# Reshaping an antibody interface around an arginine

One arginine stands out in the loops of a pentapeptide repeat-containing protein from Cyanophyceae. In the starting complex, side chains from both halves of an antibody Fv surround it. Every structure and binding effect described here is a model prediction, so experiments might tell a different story.

Target sequence: MKIDVQELLRQYAAGTRNFHRANLIGVDLRGVDLRAADLSGANLIGANLSTANLTDANLSRADLSRADLKRAHLNQTNLREANLNGADLSRANLARANLSAANLSRANLNEANLTGAQMPDGKFYQIPE

Starting Fv: VH: EVQLQESGPSLVKPSQTLSLTCSVTGDSNTSRSLNWIRKFPGNKLEYMGYIDGNESTDYNPSLESRISITRDTSKNQYYLQLNSVTTEDTATYFCARSYHLPYLGYWGQGTTLTVSS VL: QAVVTQESALTTSPGETVTLTCRSSTGAVADSFELNWVQEKPDHLFTGLIGGISNRIPGVPARFSGSLIGDKAALTITGAQTEDEAIYFCALFVSDDIVFGGGTKLTVL

Folding the sequences together gives this model.
């Protein structure tokens, strides 16, 4: 059942953090504050999360395929086993994010901050050159 | 060394569309983003937006309804289009090439545009 | 309406150390990823100096360094030179885009 974005944000403002397996397909969440939210297993296919603050959020096993994550704050975000196929992570801040076993096929990581991130193979990101 | 050159008209009438070109030489890395910034009279800078090597764009929210940034990879050229201009769009327009991360490392010399009847 | 505030003007002398600051109206500089320091010399000659907190752009003299001081971003010139006389802009990511400060005119006498 797809959740209403205004209701989700109202619940978050009231202190709710558990949105496990929420159906958020195609929703517009640009610039929203969802720090420390549990979105594990959520359906975020094609969602707009550009510039959203997802610092410390749990997105493990979430489906973020084709999501817009441009300039998103993904610092210390749990993305273990997330599906990011075709996602746009241009300029996203993924510092110390956990991307272990995530699917990054066709993802755009141009100019993303991967300092200290754990990559899909389980190894920590190596700065090029 | 990276060199950037802005070009386009110096005068545009209100309600028209501004179109500018940024030509980039000395940088074969087409994955680096290209940024547009303008400087108003009175010494105020405004970030307008970027396009990256995958043609992904993000724009200043105040301009989002009027702006388009595009590229031609074969010419290493980038284009700024700003619709429905007013006299408040009078500024010097710069392109800037990112270095490594979204760092505005390398700037063009700017092109001044006046919007006047 | 986020505002980025810089000193309007500072004066220093050759060989002295000077620090320029950059503050957001929305609070501490928490996400420094899109932080930029740029220099403008006469005739619109812009050059990038620092990206992020402290990452010097290639070719920028080592006397330029970046840091965080309290809730502000800072640009320090250690051993200022007469050619450092310029306007210095910072840019911070606030709300959902980058916002430039008003610039600091540095005079080196």
């Amino acid at each position: 059942m797809k959740i209403d974005v205004q209701e989700l944000l109202r619940q978050y403002a009231a202190g709710t953090r558990n949105f496990h397996r929420a159906n958020l397909i195609g929703v517009d969440l640009r610039g929203v504050d969802l720090r420390a939210a549990d979105l594990s297993g959520a359906n975020l296919i094609g969602a707009n999360l550009s510039t959203a603050n997802l610092t410390d959020a749990n997105l493990s096993r979430a489906d973020l395929s084709r999501a817009d994550l441009k300039r998103a704050h993904l610092n210390q975000t749990n993305l273990r086993e997330a599906n990011l196929n075709g996602a746009d992570l241009s300029r996203a801040n993924l510092a110390r994010a956990n991307l272990s076993a995530a699917n990054l096929s066709r993802a755009n990581l141009n100019e993303a901050n991967l300092t200290g991130a754990q990559m899909p193979d389980g190894k920590f990101y190596q700065i090029p050159e | 060394e990276v060199q950037l050159q802005e070009s386009g008209p110096s005068l545009v009438k209100p309600s028209q569309t501004l179109s500018l070109t940024c030509s980039v030489t000395g940088d074969s890395n087409t994955s680096r983003s290209l940024n547009w910034i303008r400087k108003f009279p009175g010494n105020k800078l405004e970030y307008m937006g970027y396009i990256d090597g995958n043609e992904s764009t993000d724009y200043n929210p105040s301009l989002e309804s009027r702006i388009s940034i595009t590229r031609d990879t074969s010419k290493n050229q980038y284009y700024l289009q700003l619709n429905s201009v007013t006299t408040e769009d009078t500024a010097t327009y710069f392109c800037a090439r990112s270095y490594h991360l979204p760092y505005l490392g390398y700037w063009g010399q700017g092109t001044t545009l006046t919007v006047s009847s | 309406q986020a505002v980025v505030t810089q000193e309007s003007a500072l004066t220093t002398s050759p060989g002295e150390t000077v620090t320029l600051t950059c503050r957001s109206s929305t609070g501490a500089v928490a996400d420094s990823f899109e932080l930029n320091w740029v220099q403008e010399k006469p005739d619109h000659l812009f050059t990038g100096l620092i990206g992020g907190i402290s990452n010097r752009i290639p070719g920028v003299p080592a006397r330029f360094s970046g840091s965080l001081i309290g809730d502000k971003a800072a640009l320090t010139i250690t051993g200022a030179q007469t050619e450092d006389e310029a306007i210095y802009f910072c840019a911070l990511f606030v709300s959902d885009d980058i916002v430039f400060g008003g610039g600091t005119k540095l005079t080196v006498l």

Antibody residues are marked HC (heavy chain) or LC (light chain), and unmarked residues belong to the target. Numbering runs sequentially along each chain, without an antibody numbering scheme.

The arginine is R91, and it shares the site with basic R30, K70 and R71, acidic D88 and E111, and several asparagines. Each candidate is built from the best design so far, the incumbent, and compared with it.

## 1. HC N35Y

HC N35, in CDR-H1, hydrogen-bonds to R91. Replacing it with tyrosine is predicted to destabilize the complex greatly, so the starting design stays. No reliable pose emerges, but a phenol ring probably needs more room than the crowded surroundings of R91 allow.

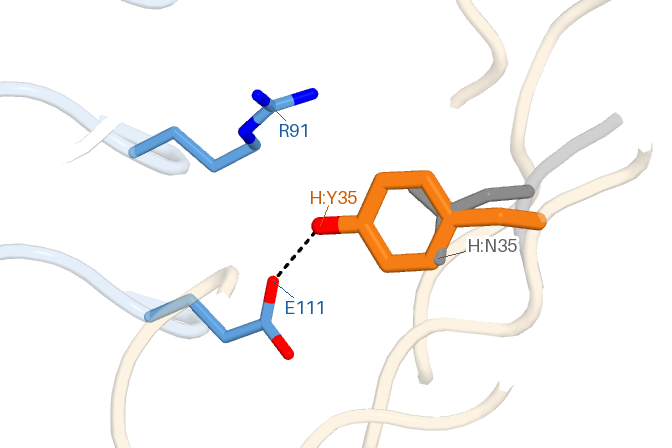
HC N35Y, with the old side chain in gray, the new one in orange, and target R91 and E111 in blue. These views use one predicted model apiece and draw its polar contacts as dashes; the text follows the consensus of the predictions, so the two can differ.

## 2. HC G53A

Alanine adds a methyl group to HC G53, a CDR-H2 residue that only grazes N110. Computed binding goes up, and this candidate becomes the incumbent. Contact with N110 remains marginal and does not explain the gain. Alanine permits fewer backbone conformations than glycine, so it may steady the loop while adding little bulk.

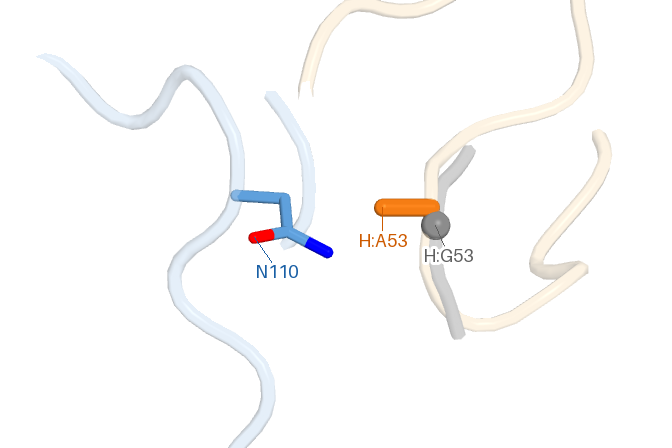
HC G53A beside target N110.

## 3. HC A53T

The new HC A53, at the edge of N110, becomes threonine. This replacement is predicted to destabilize the complex, and alanine is kept.

Threonine hydrogen-bonds to N110, while S90 trades its hydrogen bond with HC D52 for one with HC S56. The branched side chain may shift the loop enough to outweigh the benefit of its own new bond.

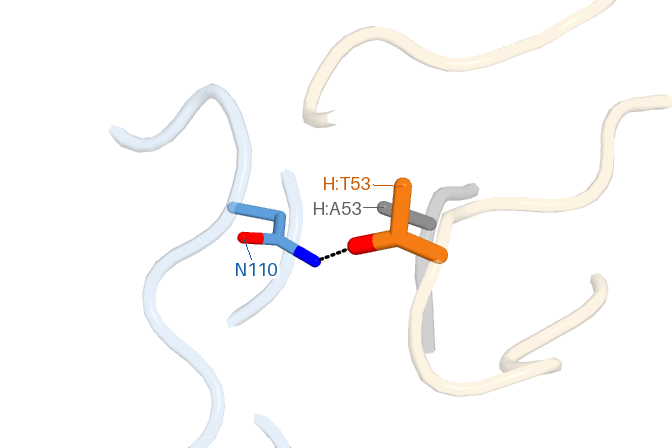
HC A53T beside target N110.

## 4. HC L101I and LC D96P

HC L101 in CDR-H3 rests against E111, and LC D96 in CDR-L3 against T51. With isoleucine and proline in their respective places, computed binding drops sharply, and both are discarded. The model cannot place this candidate with confidence. Branching near the backbone or proline's rigid ring could distort a loop, but the effects cannot be separated.

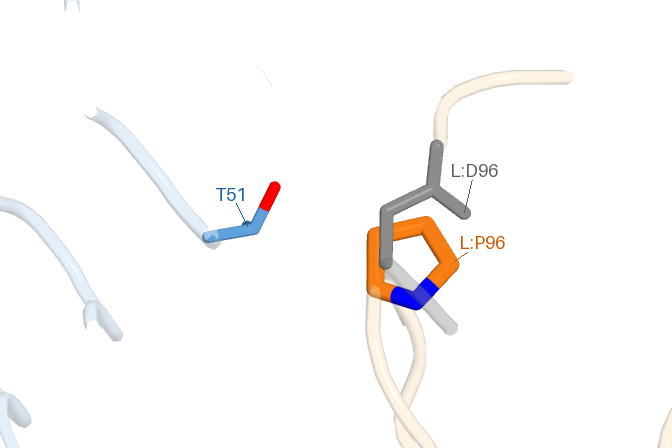
LC D96P with target T51.

## 5. HC S33L and HC D52P

Leucine replaces HC S33, which hydrogen-bonds to R91 and E111. Proline replaces HC D52, which hydrogen-bonds to S90 and N108 and lies against N110. The pair is predicted to destabilize the complex severely, leaving the incumbent in place. There is no dependable structure to inspect, though neither new side chain can form hydrogen bonds, a plausible cost on this polar surface.

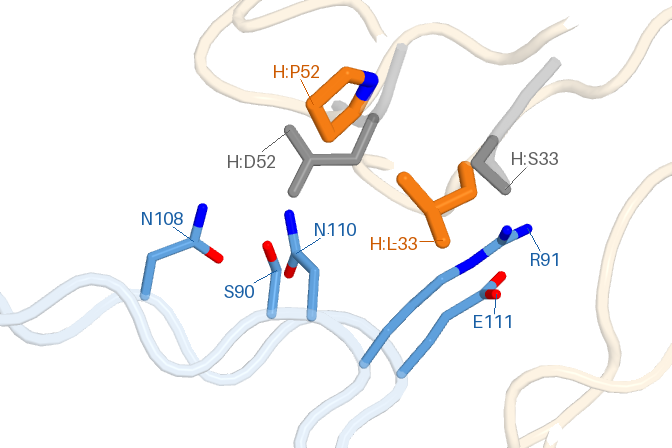
HC S33L and HC D52P among target S90, R91, N108, N110 and E111.

## 6. HC Y50W

HC Y50 in CDR-H2 lies against R71 and R91 and hydrogen-bonds to S90. Tryptophan here sends computed binding far down, so tyrosine stays.

The indole touches K70 and R91, giving up R71 and S90. Nearby, HC D52 loses its bond to S90, and HC D58 loses its salt bridge to R30 and its packing against R71. The larger ring appears to disturb a whole network of neighbours.

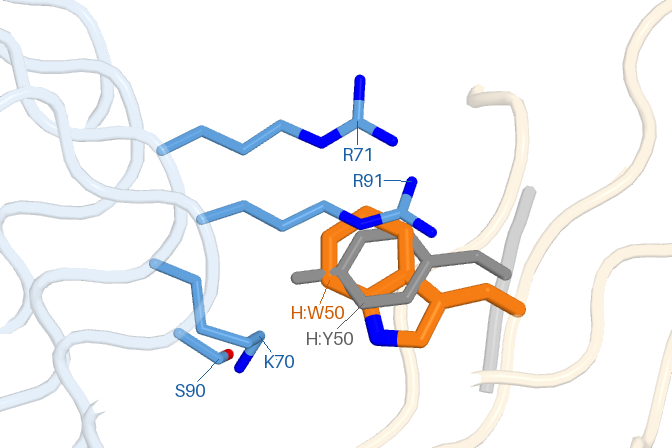
HC Y50W with target K70, R71, S90 and R91.

## 7. LC D96S and LC I98E

In CDR-L3, serine replaces LC D96, which sits against T51, and glutamate replaces LC I98, which just brushes R71. Together they are predicted to stabilize the complex, and both join HC G53A in the incumbent.

Serine keeps the packing against T51 and adds a hydrogen bond to it. Glutamate still hardly reaches R71, and LC D97 loses its salt bridge to that arginine. A small hydroxyl may suit T51 better than a carboxylate, and the relocated negative charge may attract the basic patch from a distance. Neither replacement is tested alone, so the credit belongs to the pair.

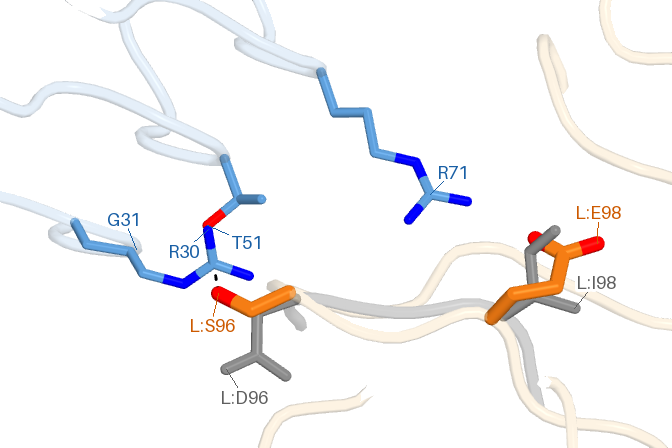
LC D96S and LC I98E with target R30, G31, T51 and R71.

## 8. HC N54K

HC N54 in CDR-H2 touches N108 and hydrogen-bonds to it. With lysine there, computed binding is essentially unchanged, and the incumbent keeps asparagine. Lysine still lies against N108 but bonds to the backbone of A107 instead, apparently an even trade.

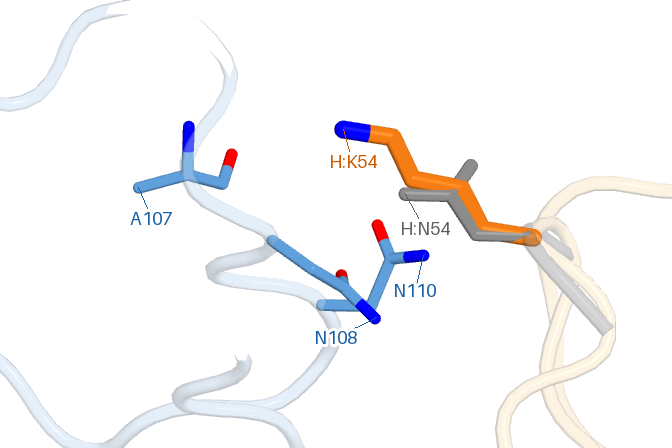
HC N54K near target A107, N108 and N110.

## 9. HC P102H and LC S96T

Histidine replaces HC P102, which presses against R91, and threonine replaces LC S96, the hydrogen-bond partner of T51. Computed binding falls steeply, and neither is retained.

Both new residues still touch those partners, but the bond to T51 disappears. HC Y50 loses its packing against R71, LC D31 loses its bond to H73, and HC D52 bonds to N110 in place of S90. Such scattered changes suggest a shifted interface, which either replacement could cause.

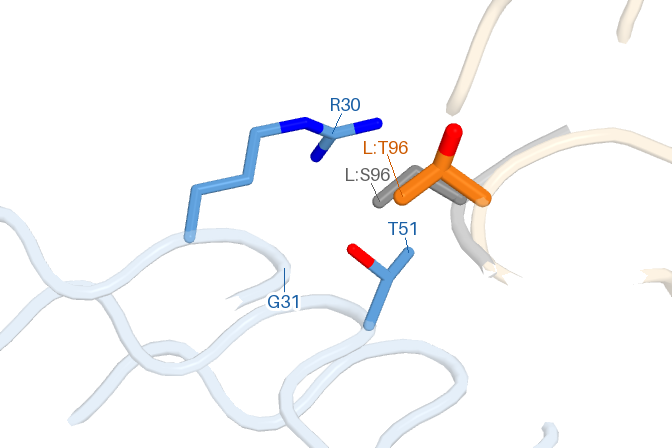
LC S96T with target R30, G31 and T51.

## 10. HC S56W and HC D58Q

HC S56 hydrogen-bonds to D88, while HC D58 forms salt bridges with R30 and R71 and touches K70. Changing them to tryptophan and glutamine is predicted to destabilize the complex strongly, so the incumbent stands. The resulting pose is too uncertain to read. Neutral glutamine cannot form salt bridges, and tryptophan may crowd D88, so either could contribute.

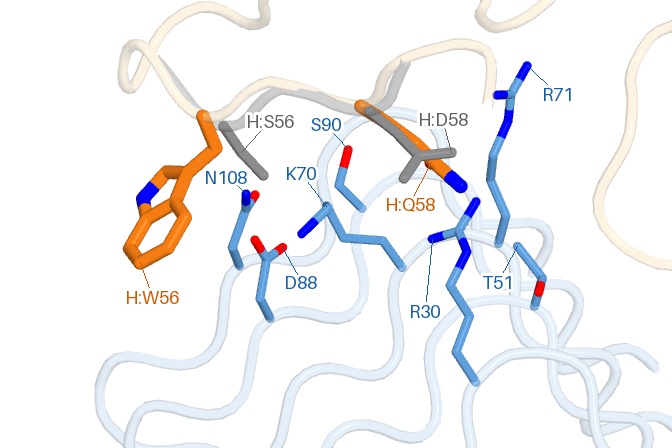
HC S56W and HC D58Q laid onto the earlier design's pose, with target residues including R30, K70, R71 and D88.

## 11. HC S56P

This time HC S56, the partner of D88, changes alone, to proline. Computed binding goes down by a wide margin, and serine remains. Proline touches D88 without bonding to it, and HC D52 exchanges its bond to S90 for one to N110. Losing the hydroxyl and constraining the CDR-H2 backbone are both likely costs.

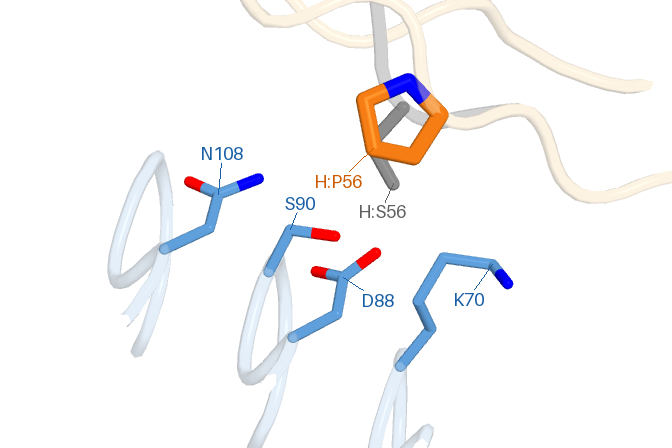
HC S56P with target K70, D88, S90 and N108.

## 12. HC N54S and LC F93Y

Serine replaces HC N54, which bonds to N108, and tyrosine replaces LC F93, whose ring meets T51, R71 and H73. The combination is predicted to destabilize the complex and is set aside.

HC S54 bonds to N110 instead of N108, and HC D52 also gains a bond to N110. Tyrosine still touches R71 and H73 and bonds to the R71 backbone, but leaves T51. The lost packing at N108 or T51 may matter more than the added hydrogen bonds.

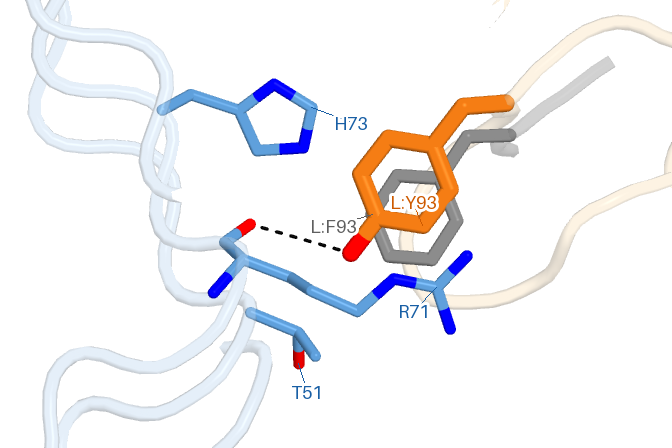
LC F93Y with target T51, R71 and H73.

## 13. HC S33R and LC E34Y

HC S33, bonded to R91 and E111, becomes arginine, while LC E34, salt-bridged to R71 and R91, becomes tyrosine. A large fall in computed binding follows, and the incumbent holds. No trustworthy pose is available, but adding a positive charge and removing a negative one beside R91 is probably unfavourable, as is the extra bulk.

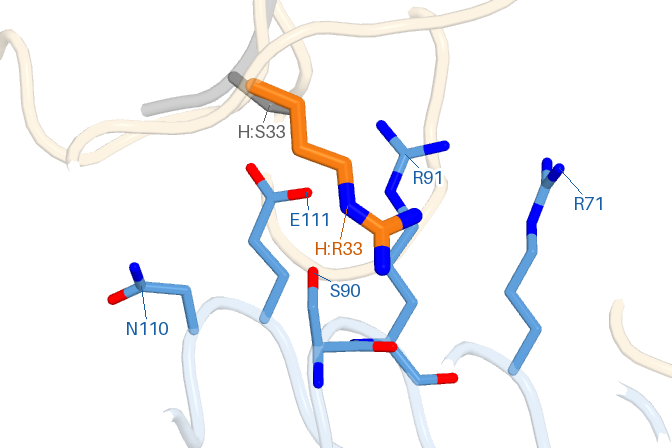
HC S33R laid onto the earlier design's pose, with target R71, S90, R91, N110 and E111.

## 14. HC N35Y

Tyrosine again replaces HC N35, the amide bonded to R91, now in the current incumbent. It is predicted to destabilize the complex greatly and is dropped. The pose is once more unresolved, suggesting that the changes in CDR-H2 and CDR-L3 make no room for a ring here.

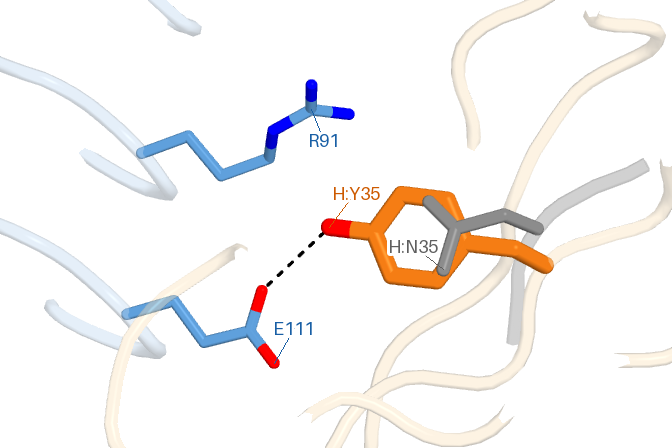
HC N35Y with target R91 and E111.

## 15. HC A53K and HC L101H

Lysine replaces HC A53, which skims N110, and histidine replaces HC L101, which leans on E111. Computed binding goes down sharply, and neither is adopted. Without a credible pose, contacts cannot explain the loss. Lysine may disturb CDR-H2, or histidine may fit against E111 less well than leucine.

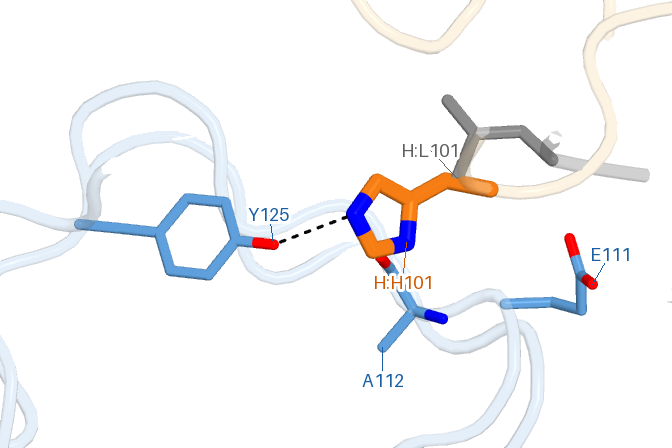
HC L101H with target E111, A112 and Y125.

## What this target wants from a binder

The best design is candidate 7, which carries HC G53A, LC D96S and LC I98E. Its computed binding is higher than that of the starting Fv, and its interface is predicted with confidence.

Final Fv: VH: EVQLQESGPSLVKPSQTLSLTCSVTGDSNTSRSLNWIRKFPGNKLEYMGYIDANESTDYNPSLESRISITRDTSKNQYYLQLNSVTTEDTATYFCARSYHLPYLGYWGQGTTLTVSS VL: QAVVTQESALTTSPGETVTLTCRSSTGAVADSFELNWVQEKPDHLFTGLIGGISNRIPGVPARFSGSLIGDKAALTITGAQTEDEAIYFCALFVSSDEVFGGGTKLTVL

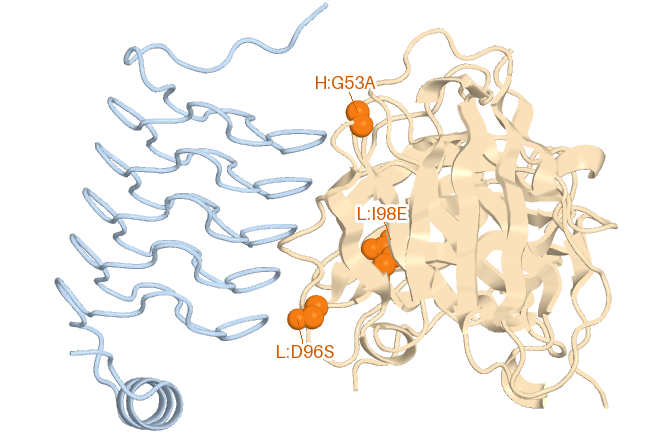
The final complex, with the target in pale blue, the Fv in pale orange, and the side chains from HC G53A, LC D96S and LC I98E as orange spheres.

The predictions favor a closely fitted pocket for R91. HC S33, HC N35, HC Y47 and HC S98 supply hydrogen bonds, LC E34 supplies the countercharge, and HC Y50, HC P102 and LC F33 form the walls. Of these, only HC N35 and HC Y50 are tested individually, and both do better than their larger replacements.

Around the pocket, the favored design keeps acidic HC D58 facing R30 and R71, and small polar HC D52 and HC S56 facing S90, N108 and D88. HC L101 and LC F93 provide nonpolar packing. The predicted gains lie at the rim, with alanine at HC 53 and with serine at LC 96 paired with glutamate at LC 98, while HC 54 accepts asparagine or lysine.

The predictions argue against added bulk around R91 and proline at HC 56. Less directly, through paired replacements, they also discourage removing the acids at HC 58 and LC 34. A new hydrogen bond is a poor guide by itself, since it can come at the expense of the contacts around it.